# Fitting a nanobody to a greasy, charged patch on BadR

The target is BadR, a bacterial transcriptional activator, and the chosen site poses a mixed problem. F53, F55, A121, A125, V128 and M129 offer greasy surface, while E51, E52 and D54 bring negative charge and R50 and K127 positive charge. A binder has to cover the greasy part without stranding polar groups there, and it has to answer the charges with suitable partners.

The binder is a nanobody, which meets the target mainly through three loops, CDR1 to CDR3. Its residues are numbered sequentially along the chain. All structures and rankings here are computed: they come from a structure prediction model's view of the interface, and no experiment has confirmed them.

Target sequence: MAQSAALLAQSETEGPDALSRDDPKLGLRAWLRLFGCSTLIENEIRKRLREEFDFTLPRFDLLAQLDKAEDGLVLGEASRRLMVSAGNITAITEGLLKTGYIVRDPDPNDKRVQRIRMTHAGRAAFKVMASAHADWINELFSALSAEEITALDRTLTKLKHGLQARLEK

Starting nanobody: DVQLQASGGGSVQAGGSLRLSCVASQNIDLDYVVGWYRQVPGSQRERVALIIVDNPSYAGSVEGRFTISRDNAKNSIYLQMNNLKPEDSAVYYCRARGSKSYWGQGTQVTVSS

Predicted structure:
Amino acid sequence: MAQSAALLAQSETEGPDALSRDDPKLGLRAWLRLFGCSTLIENEIRKRLREEFDFTLPRFDLLAQLDKAEDGLVLGEASRRLMVSAGNITAITEGLLKTGYIVRDPDPNDKRVQRIRMTHAGRAAFKVMASAHADWINELFSALSAEEITALDRTLTKLKHGLQARLEK
Amino acid sequence: DVQLQASGGGSVQAGGSLRLSCVASQNIDLDYVVGWYRQVPGSQRERVALIIVDNPSYAGSVEGRFTISRDNAKNSIYLQMNNLKPEDSAVYYCRARGSKSYWGQGTQVTVSS
Repeated sequence: MAQSAALLAQSETEGPDALSRDDPKLGLRAWLRLFGCSTLIENEIRKRLREEFDFTLPRFDLLAQLDKAEDGLVLGEASRRLMVSAGNITAITEGLLKTGYIVRDPDPNDKRVQRIRMTHAGRAAFKVMASAHADWINELFSALSAEEITALDRTLTKLKHGLQARLEK
Repeated sequence: DVQLQASGGGSVQAGGSLRLSCVASQNIDLDYVVGWYRQVPGSQRERVALIIVDNPSYAGSVEGRFTISRDNAKNSIYLQMNNLKPEDSAVYYCRARGSKSYWGQGTQVTVSS
């Protein structure tokens, strides 16, 4: 946090950029903007989930993944999709079990493995929270045109694929 | 559109009880997060209690004293307020959130020392 803040401050003192790919600071400036925006957005979403629904972002994110997986997820798969540790996925899951929004059962194909899925109550809760979340995201991105958002999405998708290829080895 | 009609406010001495009611113009079910909010003049509206499906939650200042409930058969949301304090005095608004938020007109609660 403190190191990222210092790097962000340095980036803000540099003027508008027409620099080429040969600029050694190009990637750093892009990283500083990406990190800053990501932090601002995540903090605001976390705040609104608490204020509107008394809910947490990790629990919301797990429900979002389960919404995409109608047959549920094995816990290891959920951990990978959320990019969290096995200990963290267990804690998130225990919190959601208490709400009745998910259930946990042995996997039908391997009873040594636990599978989680959303309940009817979980789908109802997630539907309302997801609707609010979509509205918040649209508001938070309101400074960008649809064209700019599309270009951003495409560029970040390319970066994500490159990172996955480089770091998964 | 959902219309919400709040009632049950009034004046009570500290330590007393009141029950607020909120009736919806149409069926509200699991697709609606329901709650009660309050506002004193010059302040922001603050959440008092909320129900998501069957899970109630409360602001710390009212926990243990207030109980939110819903009766889907009667399209109604309730707030039982016990051991009332002067700082609980406010206009209380019910809310139902589906794809949009709908608000009741408010009901005044006044707690005297």

In the starting model, the binder's L50, I52 and V53 cover greasy surface from CDR2. Its R95 pairs with the target's E52, its R97 with D135, and its D31 with K127.

## CDR2 beside F53 and D54

The first mutant is L50N + S99N. In the starting nanobody, L50 in CDR2 packs against the target's F53, while S99 in CDR3 only grazes S131 and D135. The mutant ranks worse than the start, which remains the parent sequence. N50 now hydrogen-bonds to the backbone of E52, and the backbone of N99 to S131, but the packing on F53 is gone. Losing greasy contact probably costs more than the new polar contacts return, though the pair cannot show how much each replacement contributes.

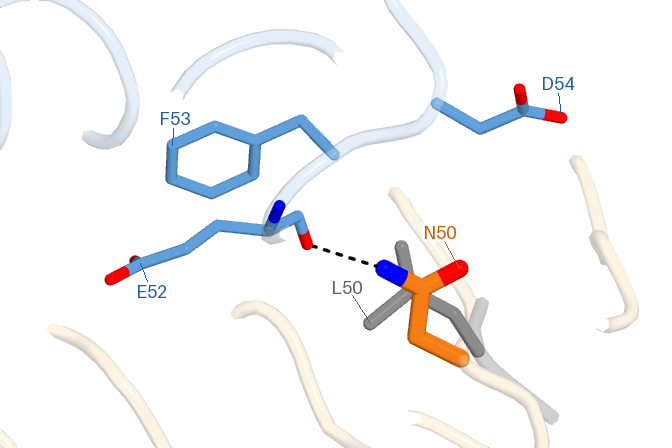
Close-up of L50N near the target's E52, F53 and D54, with the old side chain in gray, the new one in orange and target residues in blue. In every panel, a dashed line is a polar contact in that particular model; the text goes by what most predictions agree on, which may be fewer bonds.

S57N changes another CDR2 position. S57 hydrogen-bonds to the target's D54 and rests against it. By the model, the mutant is far less likely to bind, and the parent sequence is unchanged. No dependable placement emerges for N57, so there are no new contacts to read. Asparagine is also polar but larger than serine, so limited room is one possible reason.

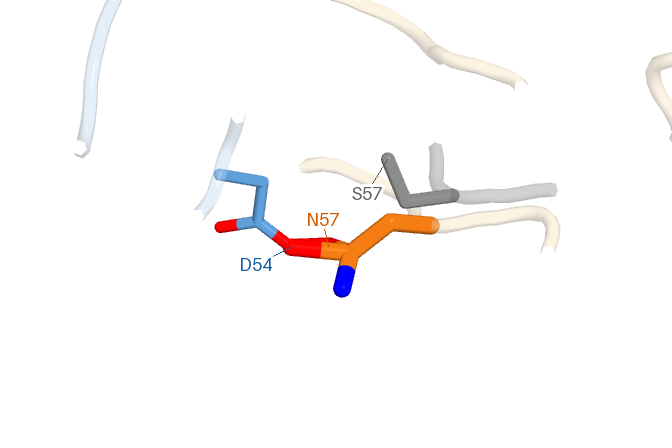
Close-up of S57N beside the target's D54.

L50H returns to the leucine that covers F53, this time on its own. Predicted affinity falls steeply, and the parent sequence stays in place. The model does not position H50 reliably. Histidine is aromatic but also polar, and that polarity may suit the greasy face of F53 poorly.

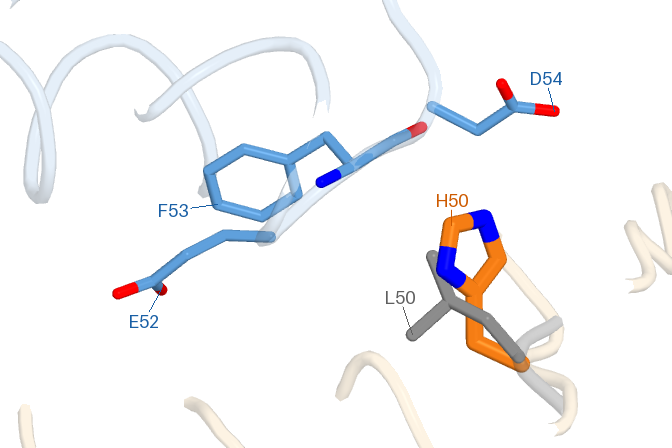
Close-up of L50H near the target's E52, F53 and D54.

L50M + I52A alters two neighboring greasy contacts. L50 packs on F53. I52 covers F53 and A125, and its backbone hydrogen-bonds to Y101. The double mutant is expected to hurt binding badly, so the parent sequence is kept. Neither new side chain settles into a trustworthy position. Alanine is much smaller than isoleucine and may leave greasy surface uncovered, but the pair does not reveal whether M50, A52 or both cause the drop.

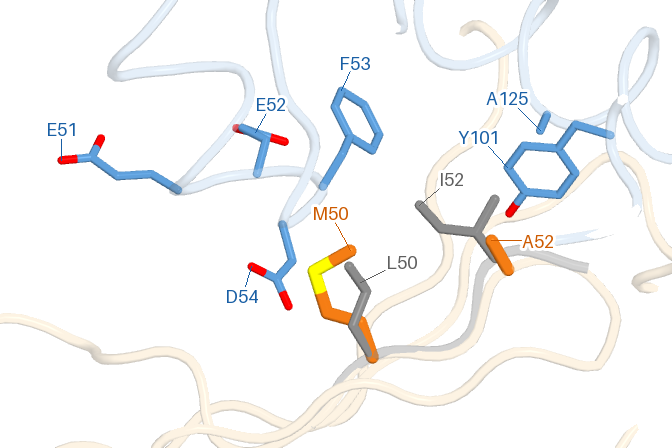
Close-up of L50M + I52A, laid onto the earlier design's pose, with the target's E51, E52, F53, D54, Y101 and A125.

L50R + S57R places two positive charges in CDR2, replacing the leucine on F53 and the serine on D54. This mutant ranks far worse, and the parent sequence carries on. The model offers no firm position for either arginine. The target's acidic residues might seem to invite them, but size and charge may be hard to accommodate here; the two effects cannot be separated.

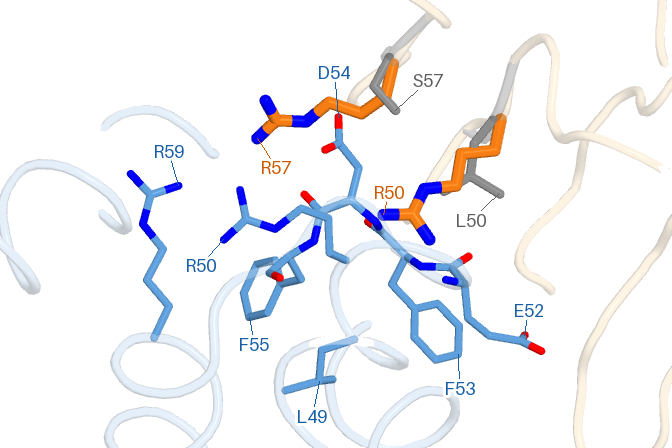
Close-up of L50R + S57R, laid onto the earlier design's pose, with the target's L49, R50, E52, F53, D54, F55 and R59.

L50I + G98A pairs a conservative change on F53 with a small one in CDR3, where G98 lightly brushes V128 and S131. Predicted affinity is essentially level with the parent sequence, which is retained. I50 still packs on F53, and A98 makes the same light contacts as glycine. Keeping a greasy side chain on F53 plausibly helps preserve the ranking. The contacts do not explain everything, though: R95 loses its salt bridge with E52 in this model, and R47 and R97 each lose a contact too.

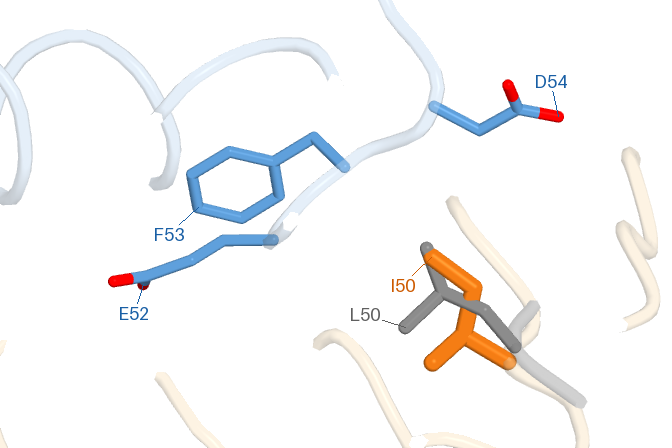
Close-up of L50I near the target's E52, F53 and D54.

## CDR1 and the charged contact at E52

L30A trims a CDR1 side chain whose only contact is a faint one with the target's A124. The mutant ranks better than the start and becomes the new parent sequence. A30 makes no steady contact with the target, while R97 gains a hydrogen bond to S131. Leucine seems to earn little here, but these contacts do not fully explain the gain.

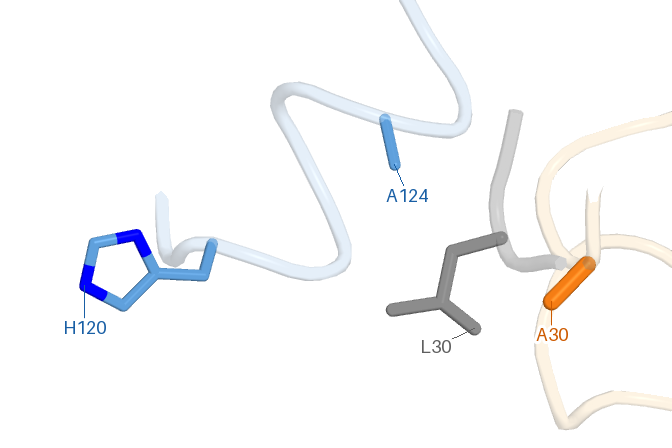
Close-up of L30A near the target's H120 and A124.

V33L enlarges a greasy CDR1 side chain that packs on F53 and V128. The model considers this mutant much less likely to bind, so the L30A design remains the parent sequence. L33 has no reliable placement. Since leucine is just as greasy as valine, its extra bulk is the likelier problem.

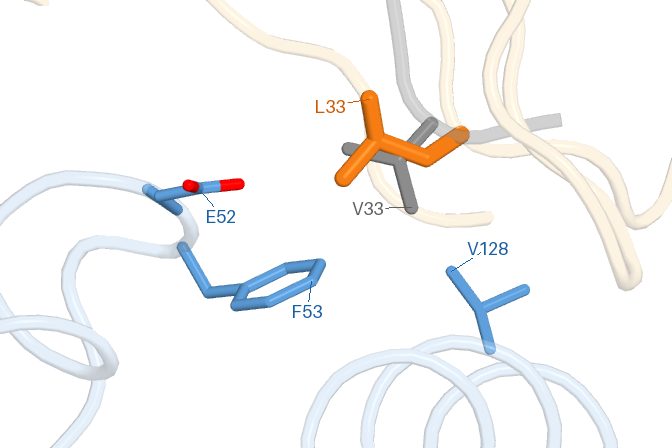
Close-up of V33L near the target's E52, F53 and V128.

R95L removes a positive charge from CDR3. R95 packs on the target's E52 and forms a salt bridge with it. Predicted affinity drops sharply, and the parent sequence stands. L95 finds no dependable position, and leucine cannot replace the lost charge pairing, which probably accounts for much of the fall.

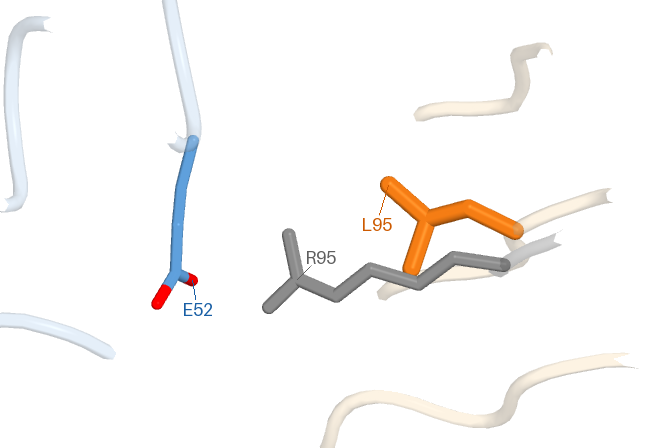
Close-up of R95L beside the target's E52.

L50R tests the arginine in CDR2 without a second replacement, again in place of the leucine on F53. This mutant, too, is expected to bind far less well, and the parent sequence does not change. R50 of the binder is not placed with confidence. On its own, then, this replacement is enough for a large predicted loss, perhaps because a charged side chain is a poor substitute for a greasy one against F53.

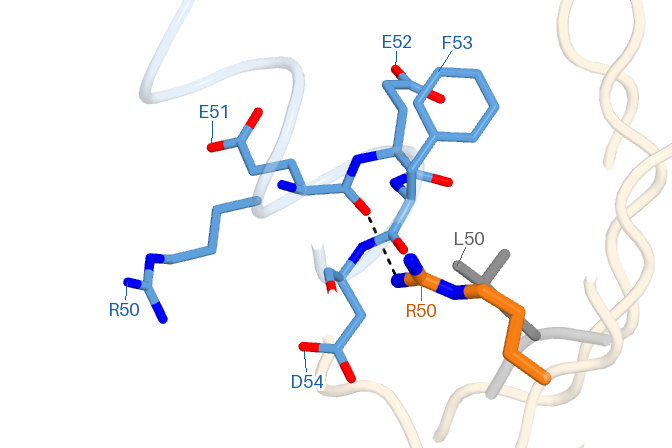
Close-up of L50R near the target's R50, E51, E52, F53 and D54.

## From Y101 to the CDR3 edge

I52L + S99D combines a change in CDR2 with one in CDR3. I52 packs on F53 and A125, and its backbone hydrogen-bonds to Y101; the backbone of S99 hydrogen-bonds to S131. Together the replacements are expected to help, and the mutant becomes the parent sequence. L52 keeps the backbone bond and now reaches F55, Y101, A125 and M129, whereas D99 only skims S131 and D135. Leucine's broader greasy contact may contribute, but the gain belongs to the pair.

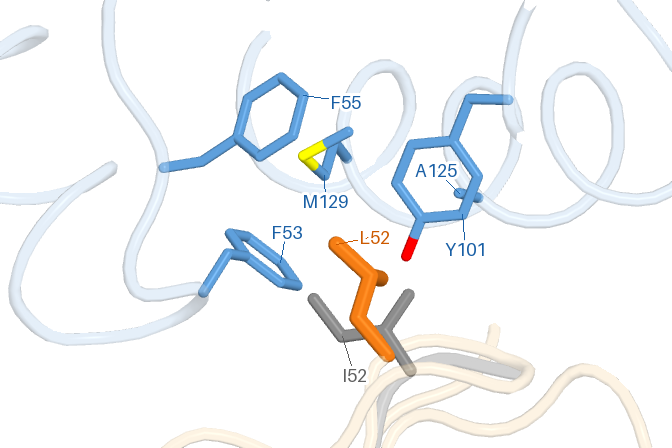
Close-up of I52L near the target's F53, F55, Y101, A125 and M129.

I28V shortens a CDR1 side chain that has no steady contact with the target. The ranking barely moves, and the parent sequence is kept. V28 makes no steady contact either, although nearby D31 stops packing on A124. A modest change in size away from the interface would be expected to matter little.

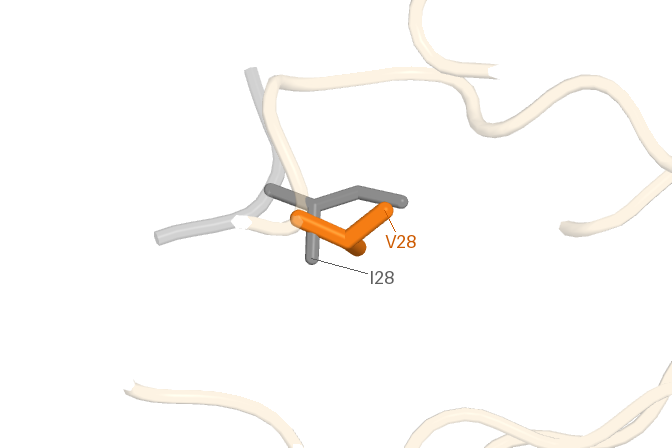
Close-up of I28V, with no target residue close enough to be drawn.

R97N replaces a well-connected CDR3 arginine. R97 packs on F53 and A132, hydrogen-bonds to S131 and forms a salt bridge with D135. The mutant ranks far worse, leaving the parent sequence as it was. N97 merely grazes E52, and V33 and R95 also lose packing. Asparagine is shorter and uncharged, so it probably cannot do the arginine's several jobs.

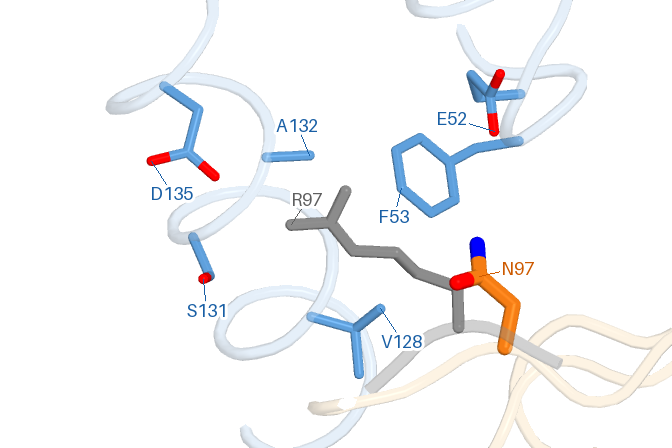
Close-up of R97N near the target's E52, F53, V128, S131, A132 and D135.

## The CDR2 tip and the V128 contact

D54I + G98S changes the binder's own D54, in CDR2, and a glycine in CDR3. D54 only skims the target's A121, and G98 lightly touches V128 and S131. By the model, this mutant is more likely to bind, and it becomes the parent sequence. I54 packs on G100, Y101 and A121, while S98 makes just a light contact with V128. D31 also gains contacts with H120, and Y37 a hydrogen bond to E52, though a few other contacts disappear. A greasy side chain suits the surface around A121 better than an acidic one, which may be part of the gain; the effect of G98S remains unseparated.

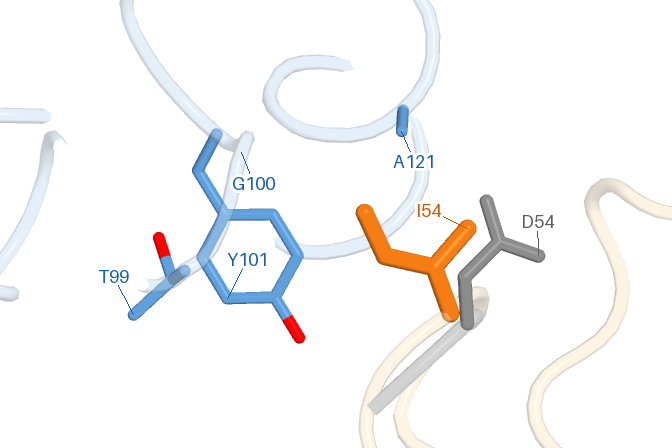
Close-up of D54I near the target's T99, G100, Y101 and A121.

A30L + V33A restores the original CDR1 leucine and trims its neighbor. A30 has no steady contact, and V33 packs on V128. Predicted affinity stays about where it was, so the parent sequence is retained. L30 still finds no steady contact, and A33 continues to pack on V128. Elsewhere, L52 gains V128 but loses F55, and D99 trades its salt bridge with K127 for packing on it. A smaller greasy residue at position 33 seems tolerable, although a change at position 30 could be masking a cost.

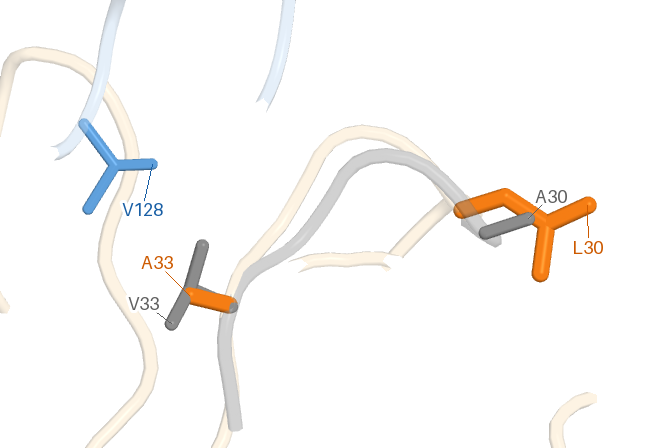
Close-up of V33A + A30L near the target's V128.

The best design overall is therefore the D54I + G98S mutant, which also carries L30A, I52L and S99D. It ranks far better than the starting nanobody, and its modelled interface is confident.

Final nanobody: DVQLQASGGGSVQAGGSLRLSCVASQNIDADYVVGWYRQVPGSQRERVALILVINPSYAGSVEGRFTISRDNAKNSIYLQMNNLKPEDSAVYYCRARSDKSYWGQGTQVTVSS

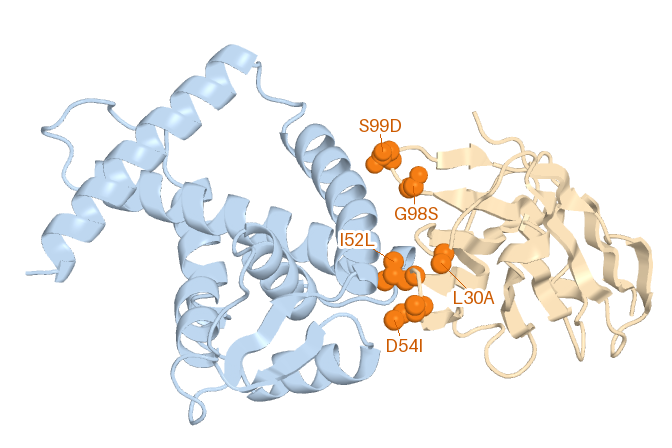
The whole final complex, with the target in pale blue, the binder in pale orange and the side chains that differ from the start shown as orange spheres.

## What this site wants from a binder

The predictions favor a greasy CDR2 flanked by well-placed charges. At position 50, they favor leucine or isoleucine against F53; histidine and arginine each fail badly alone, and asparagine does worse within a pair. Position 52 appears to want a sizeable greasy side chain, with leucine in the best design, though its changes were tested only in pairs. Isoleucine at position 54 looks useful near Y101 and A121, with the same reservation.

Small residues seem safest at two positions. Serine is favored at 57, beside D54, since asparagine alone is predicted to be very harmful. Valine suits position 33, where leucine appears too large and alanine may be tolerated.

In CDR3, the predictions favor keeping arginine at both 95 and 97. The first pairs with E52; the second combines charge with packing, and in the final model it also pairs with E52. Aspartate at 99 can pair with K127, but its separate value is unknown, as is that of serine at 98. Position 30 does not need a large greasy side chain, and position 28 tolerates a small change. Above all, the predictions advise against putting polar or charged groups over F53, crowding positions 33 and 57, or giving up the CDR3 arginines.